Designing an antibody against a Labrys DUF3253 protein

The target is a DUF3253 domain-containing protein from Labrys, possibly a single domain of it: MVDKDILEQTALRLITALPVGKTLAPADIAQEIAGKASDQWGPLMQPLRRVAVRLAKEGRLVIYRKGQPADPDDFKGVYRLGPVRMD

The binder is an antibody Fv that starts as: VH: EVQLVESGGDLVKPGGSLKLSCAASGFTVSDYWMSWVRQTPDKRLEWVATINLDGGNTYYPDTVKGRFTISRDNAKNTLYLQMSSLKSEDTAMYYCTRGGDPKTSSTFFMEYWGQGTSVTVSS VL: NIMMTQSPSSLAVSAGEKVTMNCKSSQSDGYGGGSTKFLAWYQQKPGQSPKLLIYWVKKRASGVPDRFTGSGSGTDFTLTISSVQTEDLAVYYCHQAFVGSPETFGGGTKLEIK

Backbone model:
């Protein structure tokens, strides 16, 4: 089982490295940790979602659905992650 | 009860410097996004600066970037705005604001506002 | 560089009437640039600091009466007061909080009660 601190650190590292205007699929974070075999990264997806929701509530990243910001308390389905940039 | 009390507003000449303070009570400043917003004499609101909850990031509009610095002192539970190279267009009422509680997904929205401190930049 | 345009700049109504005021953003773009969900409304009564009314386009802040409703999508947003009360005398500001660009406020709509 992957430590929640590793999930958080990896998510924030990859998100802060994104080019302006780009978002990141959560699978890319899971694959960074566990490699590209789906049976290795797939189990990370649910705990990663919980980490992403917490980080979004703390204002450390933004959850996107269909190209628009999503309320971390009220979304379902496919999502992407983006950085917080105000300037 | 949440309270934000700004101080340090003054009359200064163009090119001068001023440091505003915002004393917070009822919450810990390092747990929340904090911002400064100013209201100009024509009643327009303008965002000035934001510091995130862990203090690792600060954000400024181009109008003040390089001249203003937001900071905090966690031991004093106080937010600051250091202003330099002041211009007449910096004349405004300066409000300290706190972001909403992360538990209600309101972090980026300014849930609490202080009563403001007045800054006048005039010859 | 997102401009928020509010209309009307002012209006006067009788207590009990329905009021609608509008806010339009200059951009609604995708991935990290869209602000249509980080939209808020603030109320500023005379002599007071602004107060958060609505966030996430349509969610009421704590203690805000049911007569205040936020709506809209894309770049067009509306604040509606279903039955205006005398204490609703204020300037109302819309605000976009985070879009991948600086935060900006609309110019405000002044509501007067006759």

The site is mostly loops and includes three target stretches: K57 to V62, which begins at a helix end, the Q68 to D74 loop with its acidic tip, and the V84 to D87 tail. Numbering is sequential along each chain. All structures and binding effects here come from computation, not measurement.

1. Problem: What does heavy-chain T104I do in CDR-H3? Solution: It is expected to hurt badly. T104 only grazes target D73, yet the mutant cannot be placed reliably on the target. So slight a contact does not explain the loss, though the loop may need a small or polar residue here.

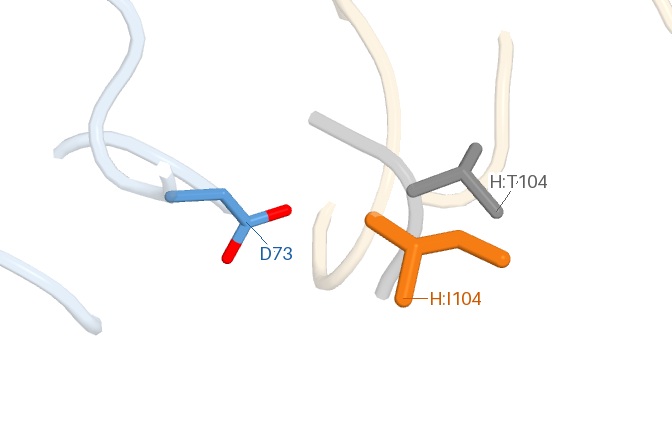
Heavy-chain T104I is laid onto the earlier pose near target D73, with the old side chain gray, the new one orange and the target blue. Only one of the repeated predictions is pictured each time, with dashes for its possible hydrogen bonds; only those that persist from model to model count as bonds in the text.

2. Problem: How does light-chain K59Q, in CDR-L2, fare? Solution: This edit is expected to hurt greatly. K59 forms a salt bridge with target D71, and with glutamine no dependable binding arrangement emerges. Glutamine is polar but neutral, which suggests that this acidic patch needs a positive partner.

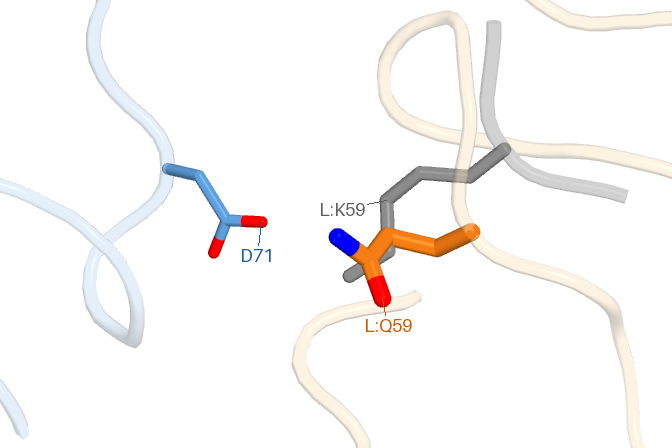
Light-chain K59Q is shown with target D71.

3. Problem: What follows from light-chain Y31D in CDR-L1? Solution: It is expected to help, and the mutant becomes the best design so far. Y31 rests against target T23 and G67, with a backbone hydrogen bond to G67, whereas aspartate makes no lasting contact. Elsewhere, heavy-chain W33 gains a hydrogen bond to the target G59 backbone, heavy-chain T107 meets target E58, and heavy-chain F108 trades target M86 for V62. The benefit may come from this resettling.

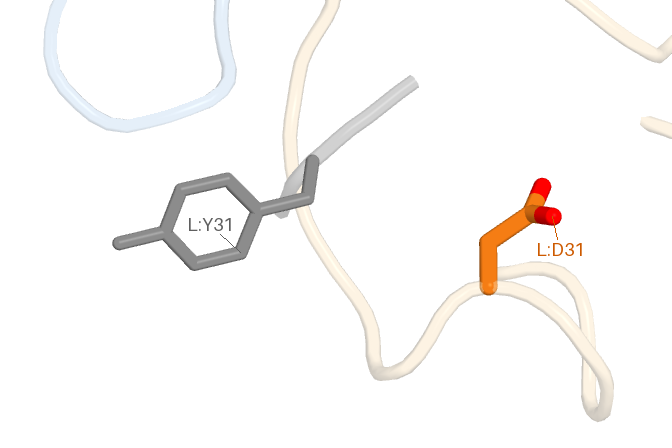
Light-chain Y31D is shown with the old binder laid onto the new pose and no target residue close enough to draw.

4. Problem: What about light-chain T36N in CDR-L1 with light-chain S101G in CDR-L3? Solution: Together they are expected to help, and both are kept. T36 only brushes target Q68, while asparagine lies against Q68 and P69. S101 skims target M86 and D87, while glycine's backbone hydrogen-bonds to target R85, perhaps thanks to its flexibility. Light-chain K37 also gains a backbone hydrogen bond with target P69. Neither edit can be credited alone.

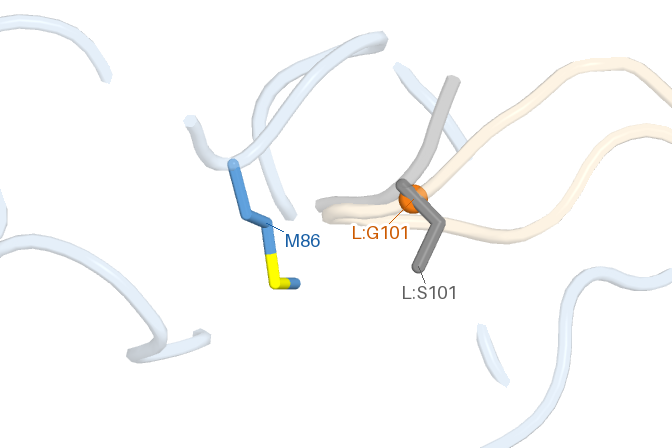
Light-chain S101G is shown with target M86.

5. Problem: How do light-chain D29T in CDR-L1 and light-chain W56T in CDR-L2 compare with the best design so far? Solution: The pair is expected to hurt severely. D29 hardly reaches target Q68, but W56 covers target A70, D71 and P72. Neither threonine holds a contact, and the antibody binds in a different orientation. Losing the broad ring is a plausible cause, though the edits are not separated.

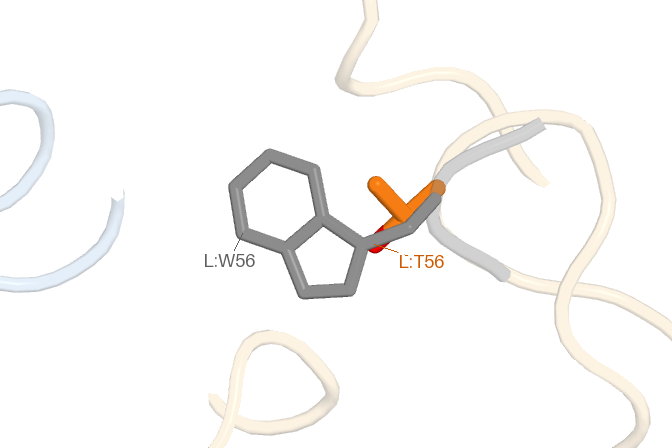
Light-chain W56T is shown with the old binder laid onto the new pose and no target residue within drawing range.

6. Problem: What happens with heavy-chain F108P in CDR-H3? Solution: Proline is expected to hurt a great deal. F108 sits against target G59, V62 and V84, a largely nonpolar patch. Proline loses these contacts, and the antibody shifts. It probably lacks the reach to cover the patch, and may also distort the loop.

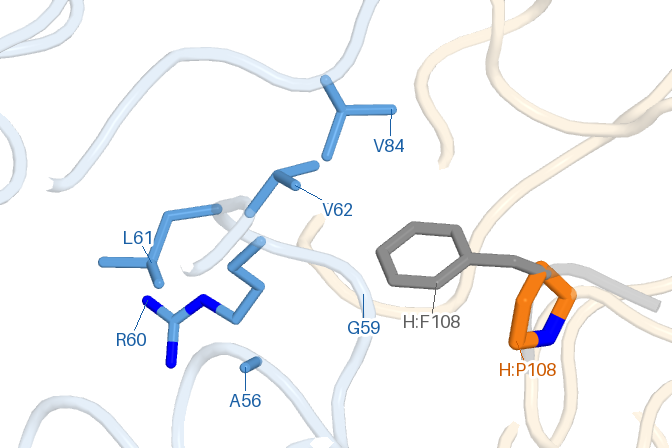
Heavy-chain F108P is shown with target residues including G59, V62 and V84.

7. Problem: What comes of heavy-chain T107Y in CDR-H3 plus light-chain N36I in CDR-L1? Solution: They are expected to hurt sharply. T107 hydrogen-bonds to the target K57 backbone and touches target E58, while N36 lies against target Q68 and P69. The mutant finds no convincing fit. Tyrosine may be too long to replace threonine's close hydrogen bond, but isoleucine could share the blame.

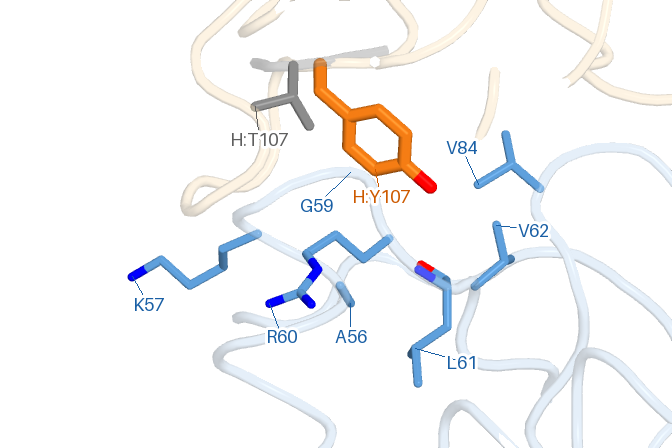
Heavy-chain T107Y is laid onto the earlier pose among target residues including K57, G59 and V62.

8. Problem: What is the effect of heavy-chain D54Y in CDR-H2? Solution: It is expected to hurt considerably. D54 has no regular partner, whereas tyrosine reaches target R60, and heavy-chain W47 and T50 gain contact with target M86. However, heavy-chain T107 loses target E58, and target P69 loses both its contact with light-chain N36 and its backbone bond to light-chain K37. The new contacts apparently do not repay those losses.

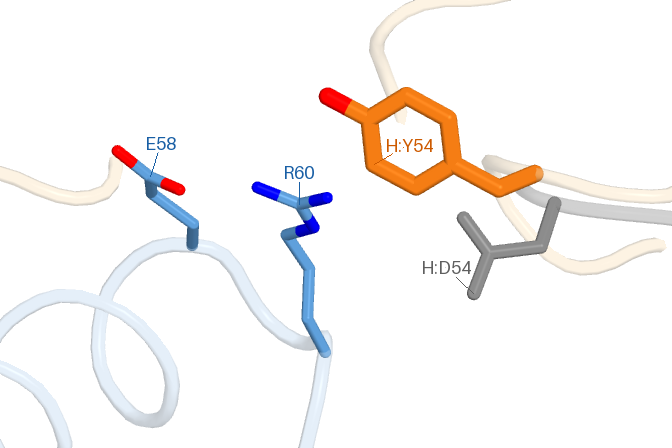
Heavy-chain D54Y is shown with target E58 and R60.

9. Problem: How does light-chain G30S, in CDR-L1, turn out? Solution: It is expected to make little difference and is not kept. Neither residue engages the target consistently, which probably explains the tolerance. Light-chain W56 picks up target P69 without evident benefit.

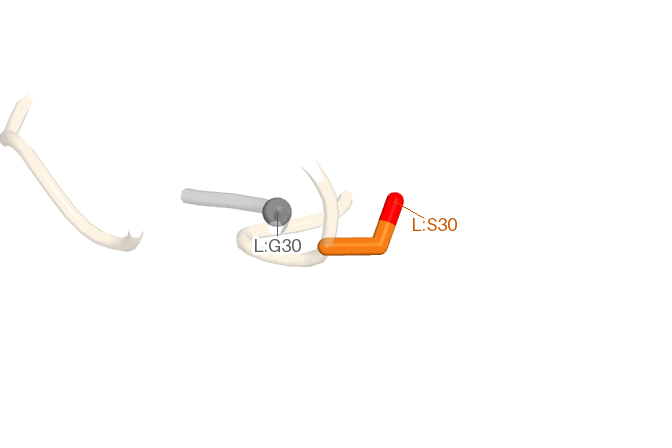
Light-chain G30S is shown with no target residue near enough to draw.

10. Problem: What do heavy-chain S105T in CDR-H3 and light-chain K59Y in CDR-L2 do together? Solution: This combination is expected to hurt badly. S105 hydrogen-bonds to target D73, and K59 now forms salt bridges with target D71 and D73. The mutant has no trustworthy placement. Lost positive charge would fit mutant 2, although threonine's extra methyl group may also interfere.

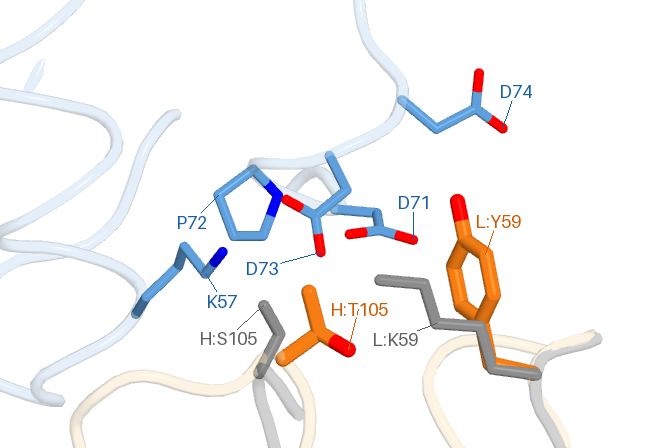
Heavy-chain S105T and light-chain K59Y are laid onto the earlier pose near target K57 and D71 to D74.

11. Problem: What does light-chain E103P do in CDR-L3? Solution: It is expected to help and is carried forward. E103 forms a salt bridge with target R85, while proline instead nestles against target M86, as do heavy-chain W47 and T50 in this mutant. Enclosing the nonpolar methionine seems worth more than the charge pair and the few contacts lost elsewhere.

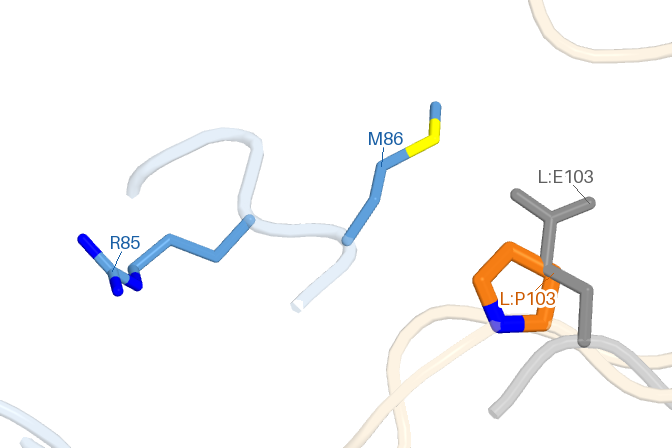
Light-chain E103P is shown with target R85 and M86.

12. Problem: How do heavy-chain F108L and E111A, both in CDR-H3, fare? Solution: The two are expected to help, and they join the best design so far. Leucine keeps phenylalanine's contacts with target G59 and V84, while neither E111 nor A111 has a stable target partner. Heavy-chain P102 and S105 go from simply touching target K57 to hydrogen-bonding with it. The loop may sit better, through either edit or both.

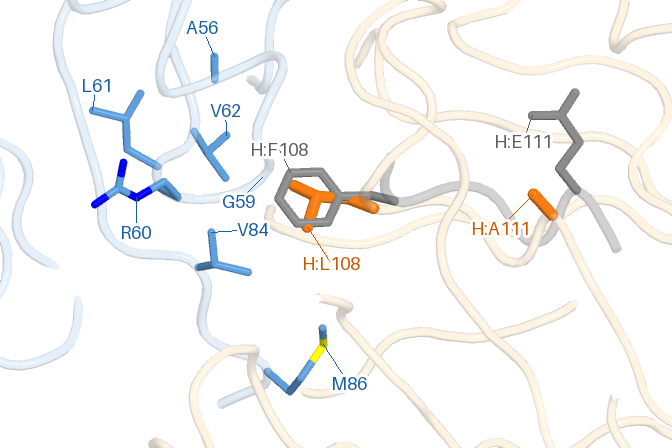
Heavy-chain F108L and E111A are shown with target residues including G59, V62, V84 and M86.

13. Problem: What about light-chain K59H in CDR-L2 with light-chain G101I in CDR-L3? Solution: These edits are expected to hurt greatly. Lysine's salt bridges with target D71 and D73 give way to a hydrogen bond from the mostly neutral histidine to D71. Glycine's backbone bond, now with target D87, disappears, and isoleucine merely grazes target M86. Heavy-chain P102 and S105 also lose their bonds to target K57. Both lost charge and lost flexibility could contribute.

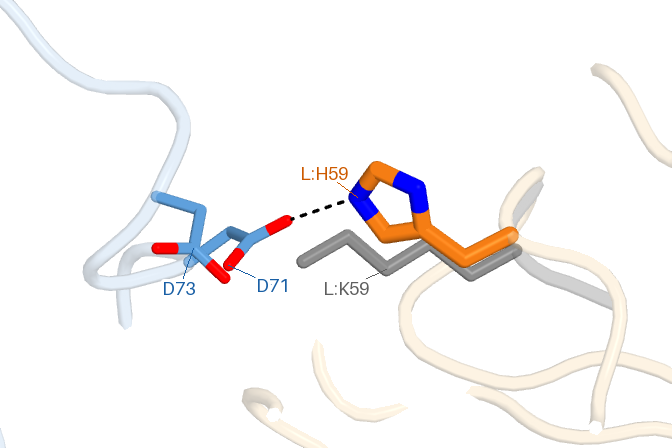
Light-chain K59H is shown with target D71 and D73.

14. Problem: What follows from light-chain W56E in CDR-L2? Solution: Glutamate is expected to hurt severely. W56 spans target A70, D71 and P72, and without it no reliable complex is predicted. The edit removes a flat surface suited to proline and brings negative charge toward an acidic loop, so lost packing and repulsion are both likely.

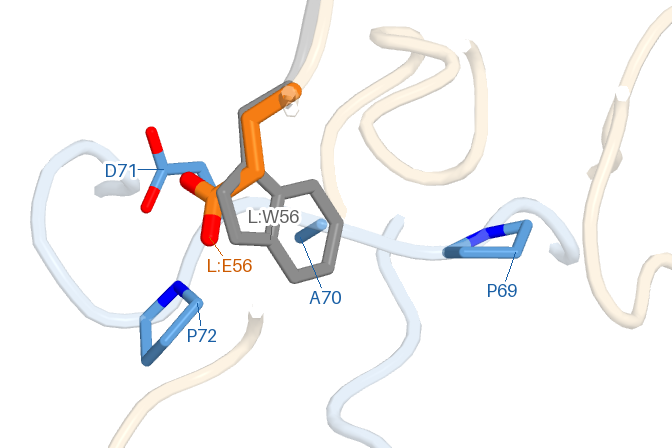
Light-chain W56E is laid onto the earlier pose beside target P69, A70, D71 and P72.

15. Problem: What happens with light-chain Q27N in CDR-L1? Solution: Binding is expected to stay about level, and the edit is not kept. Both amides hydrogen-bond to target Q68. Light-chain S28 and N36 gain contacts with that residue, while light-chain F98 loses its backbone bond to target Y64, so the changes may cancel.

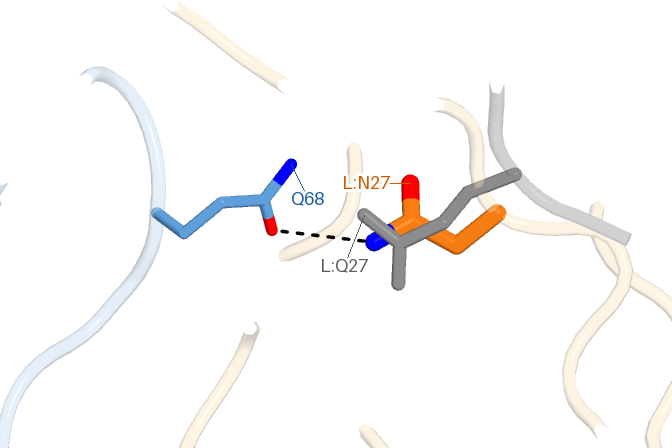
Light-chain Q27N is shown with target Q68.

The best design overall is mutant 12, predicted to be far better than the start. It carries heavy-chain F108L and E111A, and light-chain Y31D, T36N, S101G and E103P.

Its sequence is: VH: EVQLVESGGDLVKPGGSLKLSCAASGFTVSDYWMSWVRQTPDKRLEWVATINLDGGNTYYPDTVKGRFTISRDNAKNTLYLQMSSLKSEDTAMYYCTRGGDPKTSSTLFMAYWGQGTSVTVSS VL: NIMMTQSPSSLAVSAGEKVTMNCKSSQSDGDGGGSNKFLAWYQQKPGQSPKLLIYWVKKRASGVPDRFTGSGSGTDFTLTISSVQTEDLAVYYCHQAFVGGPPTFGGGTKLEIK

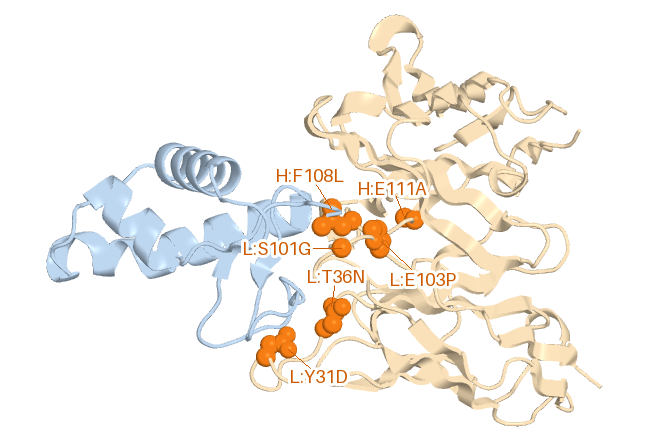
The whole final complex is shown with the target pale blue, the binder pale orange and the side chains that differ from the start as orange spheres.

At the target's acidic loop, the predictions favor a positive side chain at light-chain 59, facing target D71 and D73, and a broad aromatic ring at light-chain 56, over target A70 to P72. At the helix end, they favor keeping small hydroxyl residues at heavy-chain 105 and 107, which hydrogen-bond to target K57, and threonine at heavy-chain 104. Heavy-chain 108 suits a sizeable nonpolar residue, leucine or phenylalanine, against target G59 and V84.

At the tail, the favored design surrounds target M86 with light-chain P103 and heavy-chain W33, W47, T50 and Y59, while light-chain G101 supplies a backbone hydrogen bond. The predictions argue against neutralizing light-chain 59, making light-chain 56 small or acidic, placing proline at heavy-chain 108, and adding a bulky ring at heavy-chain 54, even though it makes a new contact.